Client: The target is protein-arginine-phosphatase from Clostridiales Family XVII. Incertae Sedis.

Target sequence: MTTAIGRILFVCSGNTCRSPMAQALWAVKGTGVAAESAGVHAWPGQPATREAVQAVRAYGASLEAHRSRGLDQVTADPDLVLTMTAGQARAVAAARPEWAGRVHPLTAYVGETGDIPDPIGQGDAAYRDLARELWRLLDRLAARLAADNHGSRPPPGPFSG

Starting binder sequence: QRRRMIREVIRLMRRLIRKMERAGEEDNREVIRILRRAIRRLERGGGPEAFLTDEEIRRLRRALVRYFGEEDEAEREALMSFLVNNFRRR

Structure prediction before any mutation:
Amino acid sequence: MTTAIGRILFVCSGNTCRSPMAQALWAVKGTGVAAESAGVHAWPGQPATREAVQAVRAYGASLEAHRSRGLDQVTADPDLVLTMTAGQARAVAAARPEWAGRVHPLTAYVGETGDIPDPIGQGDAAYRDLARELWRLLDRLAARLAADNHGSRPPPGPFSG
Amino acid sequence: QRRRMIREVIRLMRRLIRKMERAGEEDNREVIRILRRAIRRLERGGGPEAFLTDEEIRRLRRALVRYFGEEDEAEREALMSFLVNNFRRR
């Protein structure tokens, strides 16, 4: 049996917009897989931006209690680390080398390309668009994890023996 | 810690100012004034102050994209988040 993914860490830069939105939206999908979030350059204790809080409310999610934290404040070891950009994935691997094999951009992990852009400074519509895009990507994540947890993943190379 | 955070924010803003001064472009003058105002507020121990307009936020974002390259992406985005959360007009 392969090890099931039970704990995800979503990562962006400041942990006030993208990664807390991903965490909150993931919580309402009810997958049984826990998620937290952090930032590669977060200043601890900052709230999520008000636009992020409002955008996730449309999905029944809550961010009012969110307070930002850095990678050094993450104590529970994640099985999977999903970043909003490729640059953030590189930064996580550098800051937490023990996680390097578990770190992927979210889009790449679900078979897509591109970074999830920072909506800050672009108004409420940009945050609503981001929530919609994250919701879609998290559906694909949930499907991949359901398949992976039932042993659908290919084995290590076919000629290991 | 808030004090360590404020020192790091000021360090990043000063770094951006130095890059813009080296470039010498006239369009940078307004962004430099904005950053200097934010630095003065932070150094005097002031709390959040709502002085940045949406246009000024857009100008700050453009300057950060131009002068903080891909290797500084995390710092650029964190600085933008801090400035918006602490200095944006409603």

Consultant: Every structure and outcome here is a computed prediction, judged at the interface, and none is measured.

Client: The first round makes A50->R in a binder loop. Which binds more strongly, the variant or the starting design?

Consultant: Neither; they look equivalent in the prediction. Neither alanine nor arginine keeps a contact with the target here, so the added charge has no evident partner. The starting design remains the current lead.

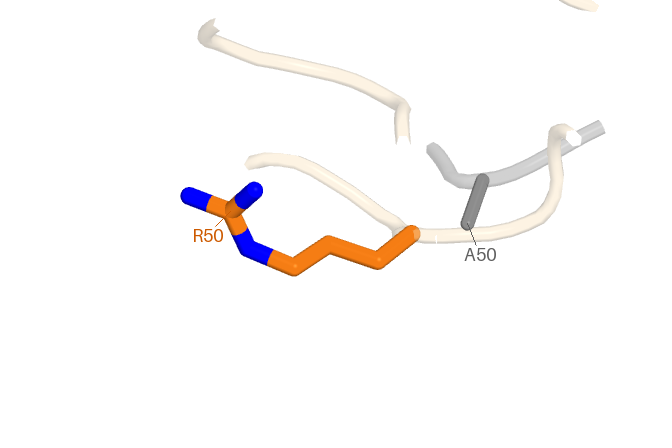
The binder's A50->R edit, with the old side chain gray and the new one orange; target residues, blue in these close-ups, are too distant to be drawn. In every panel, a dashed line is a polar contact in that particular model; the discussion ignores those that don't recur across predictions.

Client: Could E75->V, in helix 4, cost the binder some of its grip?

Consultant: No, the predicted grip stays as before. Glutamate and valine both rest against the target's H41, which suggests that this contact does not need a negative charge. The current lead keeps E75.

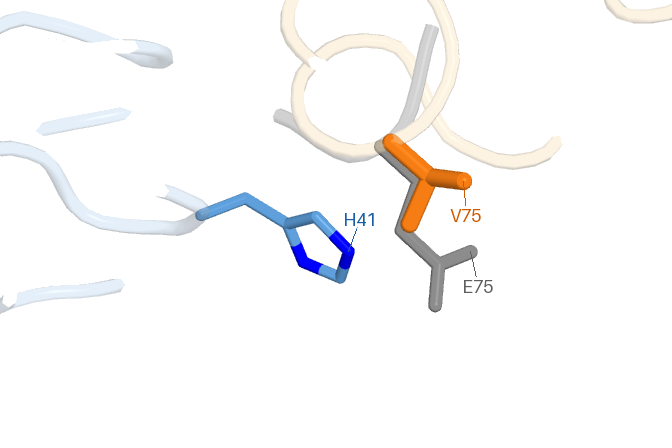
The binder's E75->V edit beside target H41.

Client: After E73->Y, in the same helix, does binding go down?

Consultant: Yes, it is predicted to go down. E73 only grazes the target's S13 and T85, yet with tyrosine the binder has no reliable placement. A bulky ring may suit this polar edge poorly, though such faint contacts leave the cause uncertain. E73 stays.

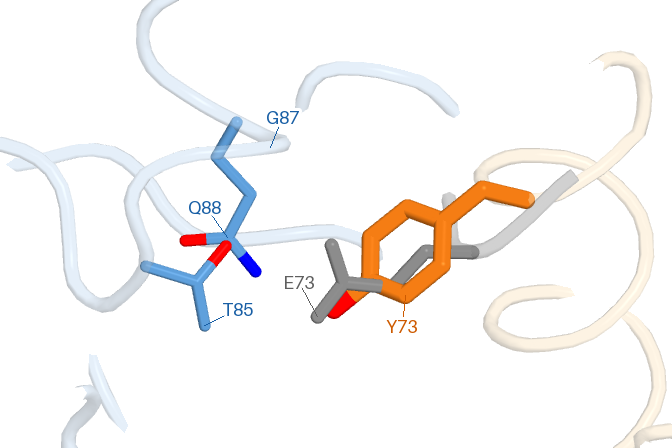
The binder's E73->Y edit near target T85, G87 and Q88.

Client: Should we consider A74->K, one position along, a downgrade from the current lead?

Consultant: Yes, a large predicted downgrade. Alanine sits against the target's H41, while the lysine variant cannot be positioned with confidence. I infer that a long, positively charged side chain is hard to accommodate there. The edit is dropped.

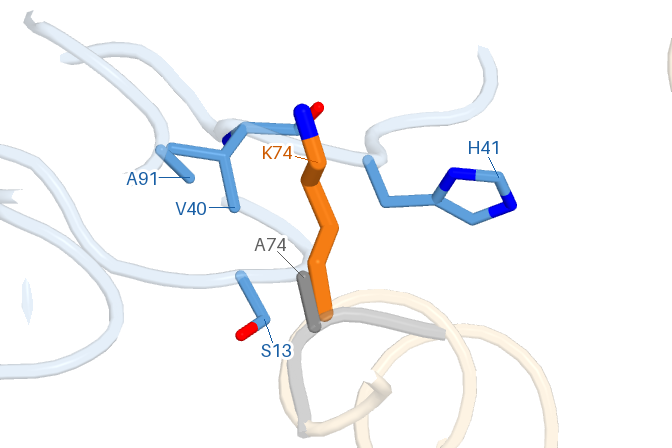
The binder's A74->K edit, overlaid on the earlier design's pose, with target S13, V40, H41 and A91.

Client: Does A74->H retain, exceed or fall short of the current lead's binding?

Consultant: It retains it, as modelled. Histidine keeps the contact with target H41 and reaches V40, while the binder's R88 comes against the target's R50. The site evidently accepts something larger than alanine, though the ring's polarity may offset its added contact. A74 stays for now.

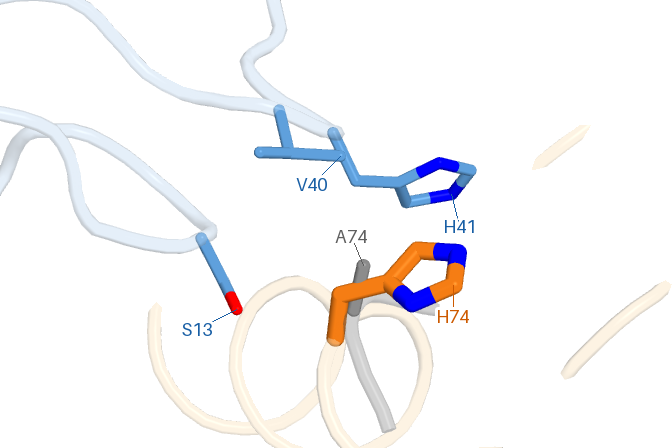
The binder's A74->H edit with target S13, V40 and H41.

Client: Rank N85->A, late in helix 4, against the current lead. Which binds more strongly?

Consultant: The variant is predicted to be stronger. Asparagine merely brushes the target's T16, Q46, P47 and T49, whereas alanine settles against Q46. Elsewhere, binder D54 gains a salt bridge with target R50, and the backbone of binder A78 gains a hydrogen bond to target W43. Alanine favors helices and has no polar side chain to satisfy, which may help this one seat. The variant becomes the current lead.

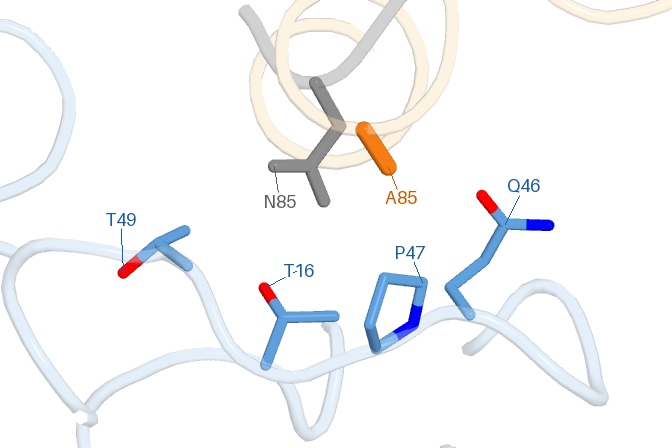
The binder's N85->A edit among target T16, Q46, P47 and T49.

Client: Could R61->I, in helix 3, weaken the binder's hold?

Consultant: Yes, the predicted hold loosens greatly. Arginine hydrogen-bonds to the backbone of target I120 and lies along G121 and Q122. With isoleucine, no dependable pose emerges. A branched, wholly nonpolar side chain probably makes a poor neighbor for this loop's exposed polar groups. R61 stays.

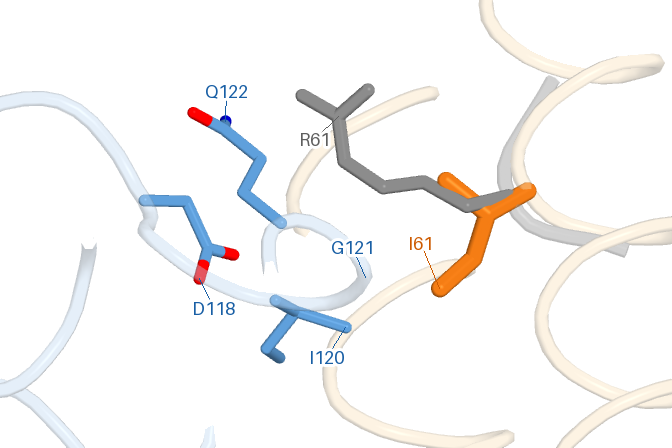
The binder's R61->I edit near target D118, I120, G121 and Q122.

Client: Does binding drop after V84->I, in helix 4?

Consultant: Yes, it drops in the prediction. Both residues make a hydrophobic contact with the target's I120, so the contacts do not explain the loss. Valine may already fill the available space. The current lead keeps it.

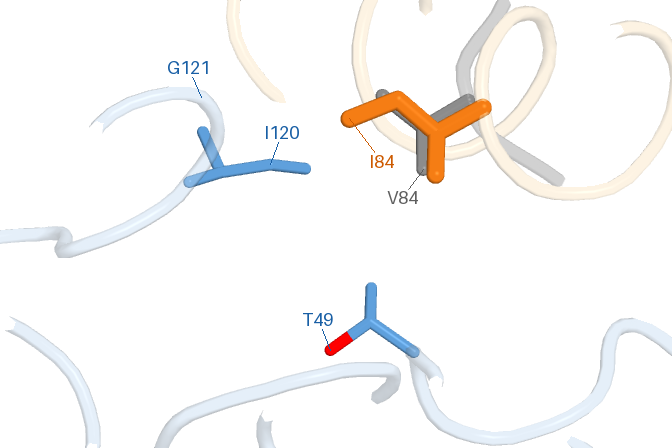
The binder's V84->I edit with target T49, I120 and G121.

Client: Would E77->Y, also in helix 4, count as a downgrade?

Consultant: Yes, the predicted downgrade is severe. E77 forms a salt bridge with the target's R18 and sits against S13 and D118, despite sharing D118's negative charge. The tyrosine variant has no trustworthy pose. Losing the charge pair and adding a large ring could both contribute. E77 stays.

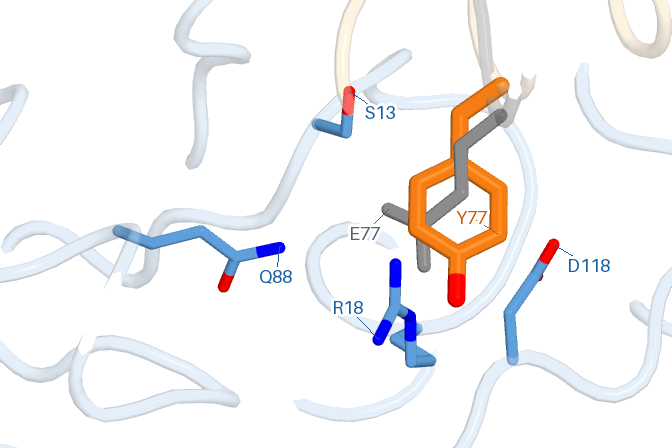
The binder's E77->Y edit among target S13, R18, Q88 and D118.

Client: With R90->W, at the binder's C-terminus, is binding retained, exceeded or reduced?

Consultant: It falls far short in the prediction. R90 has no persistent contact with the target, yet tryptophan leaves the binder's placement uncertain. The contacts offer no explanation, and the edit is set aside.

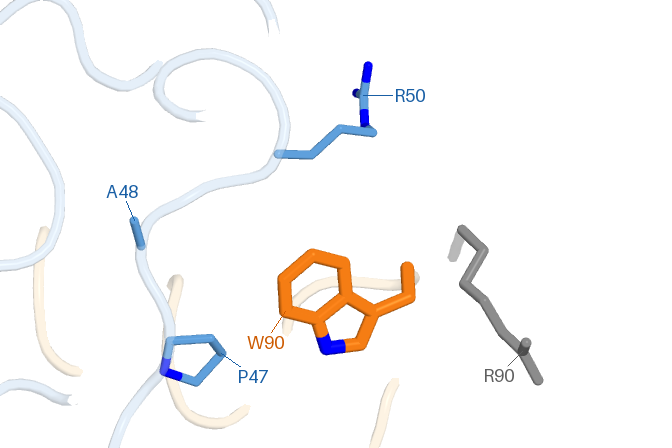
The binder's R90->W edit near target P47, A48 and R50.

Client: Which binds more strongly, the A85->G variant or the current lead?

Consultant: The current lead, by prediction. Glycine removes the methyl group that meets the target's Q46, and the complex no longer has a well-defined arrangement. Glycine also tends to destabilize helices, so either effect could be responsible. A85 stays.

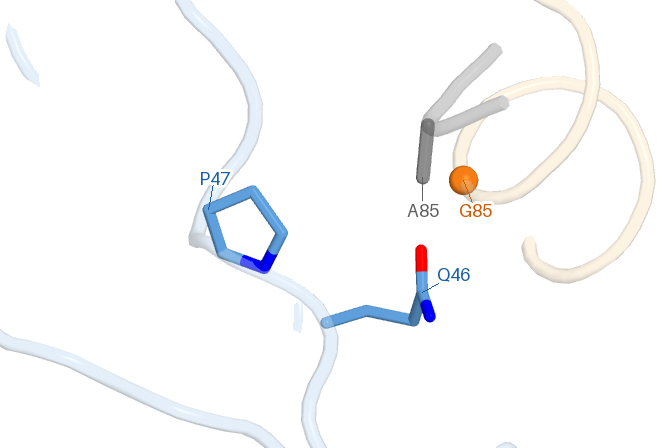
The binder's A85->G edit beside target Q46 and P47.

Client: This round combines E8->A in helix 1 with R61->N in helix 3. Could the pair cost some grip?

Consultant: No, the modelled grip is about the same. A8 gives up the contact E8 makes with target W43. N61 loses arginine's hydrogen bond and only skims target I120, G121 and Q122, while binder D54 comes near the like-charged target E51. That hydrogen bond therefore seems dispensable, at least in this combination, and asparagine's small polar group may suit the loop better than isoleucine does. The two effects cannot be separated, and neither edit is kept.

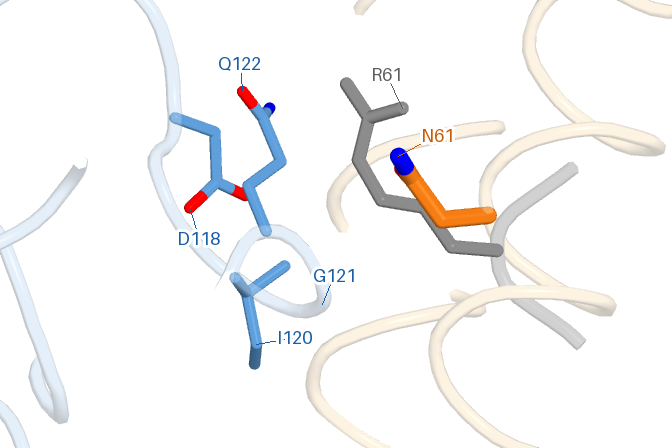
The binder's R61->N edit near target D118, I120, G121 and Q122.

Client: And after R61->H alone, does binding decline?

Consultant: Yes, a decline is predicted. Histidine still touches target Q122 but loses the contact with G121 and the hydrogen bond to I120's backbone. Binder E77 gains a hydrogen bond to target Q88, without rescuing the variant. Given the asparagine result, the rigid ring's fit may matter more than the missing bond. R61 stays.

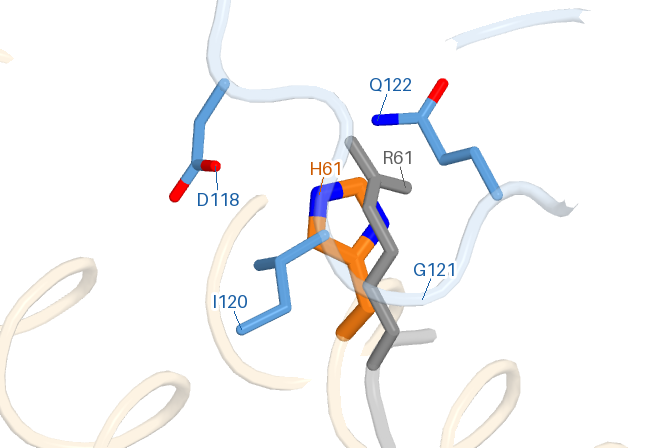
The binder's R61->H edit near target D118, I120, G121 and Q122.

Client: Back in helix 4, should A74->V be considered a downgrade?

Consultant: No, it is a large predicted upgrade. In the current lead, A74 hydrogen-bonds through its backbone to target S13. Valine instead nestles against V40, H41 and Q88. A compact, nonpolar branch seems to fill this site better than alanine, without lysine's charge or histidine's polar ring.

The surroundings shift too. Binder E73 now touches and hydrogen-bonds to target T85, while binder E77 loses its packing against target S13. In helix 1, I6 meets target W43 as E8 and V9 lose touch with it. This variant becomes the current lead.

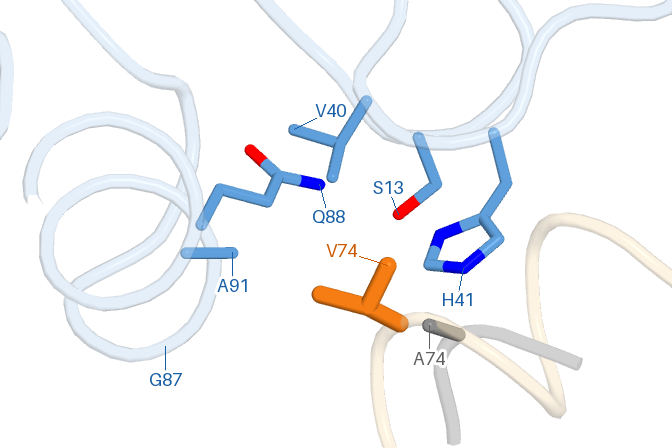
The binder's A74->V edit among target S13, V40, H41, G87, Q88 and A91.

Client: Take V9->F in helix 1 together with L52->I in a loop. Does that variant match, exceed or fall short of the current lead?

Consultant: It exceeds it by a wide predicted margin. V9 has no stable target contact in the current lead, and F9 only lightly touches the target's H41 and W43. Position 52 makes no lasting contact with either side chain. Binder E77 also regains its packing against target S13. These modest changes do not account for so large a gain. Better packing within the binder is possible, but neither edit can be credited alone. Both enter the current lead.

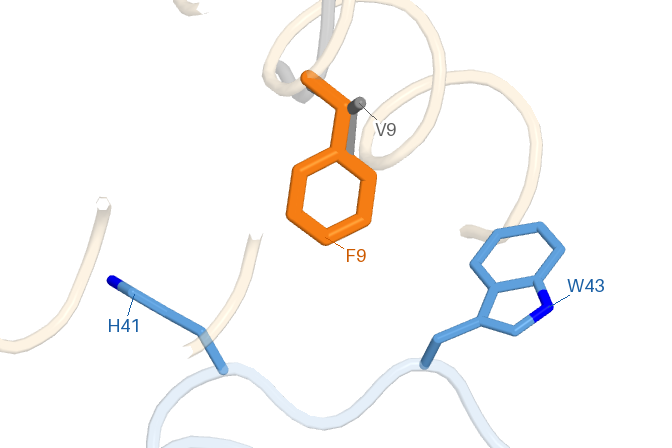
The binder's V9->F edit near target H41 and W43.

Client: How does F9->W rank against the current lead?

Consultant: They look equivalent as computed. Tryptophan lies properly against the target's W43, which phenylalanine only grazes. Binder A78 also gains contact with target S13, and binder S81 with target T16. The added contact brings no clear benefit, so F9 stays.

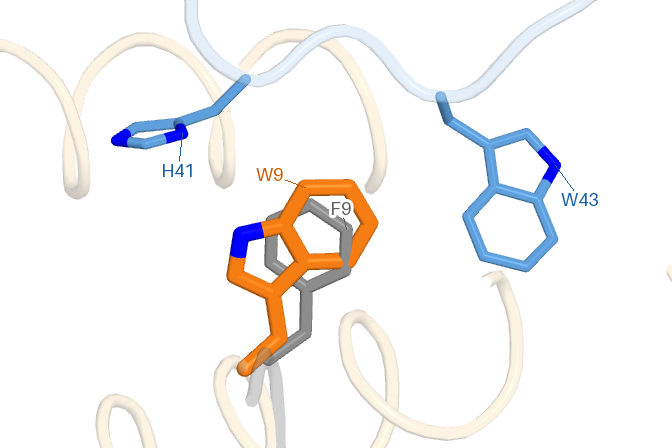
The binder's F9->W edit near target H41 and W43.

Client: Which design is best overall?

Consultant: The one carrying V9->F, L52->I, A74->V and N85->A. It is predicted to bind far better than the starting design, with a confidently modelled interface.

Final binder sequence: QRRRMIREFIRLMRRLIRKMERAGEEDNREVIRILRRAIRRLERGGGPEAFITDEEIRRLRRALVRYFGEEDEVEREALMSFLVANFRRR

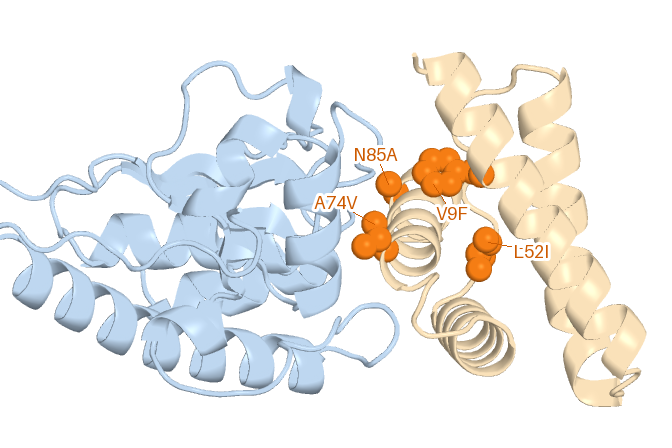
The whole final complex, with the target pale blue, the binder pale orange and the side chains that differ from the start as orange spheres.

Client: What does this target want from a binder?

Consultant: The predictions favor an interface carried by helix 4. They favor a compact hydrophobic residue at binder position 74, against target V40, H41 and Q88, and glutamate at 77, pairing with target R18 and hydrogen-bonding to S13 and Q88. Binder E73 and S81 supply hydrogen bonds to target T85 and T16 respectively. Valine at 84 joins binder M80 against target I120, and alanine at 85 suits target Q46.

Around that helix, binder R2, M5, I6 and F82 surround target W43, and R61 lies along target G121 and Q122. Binder D54 and R88 form salt bridges with target R50 and E51 respectively. Most of these supporting residues are never varied, so their roles rest on the modelled contacts. An aromatic residue at 9 is favored in the company of I52.

On the binder, the predictions argue against tyrosine at 73 or 77, lysine at 74, isoleucine or histidine at 61, isoleucine at 84, glycine at 85 and tryptophan at 90. They favor side chains that fit each site's size and polarity over those that simply touch more of the target.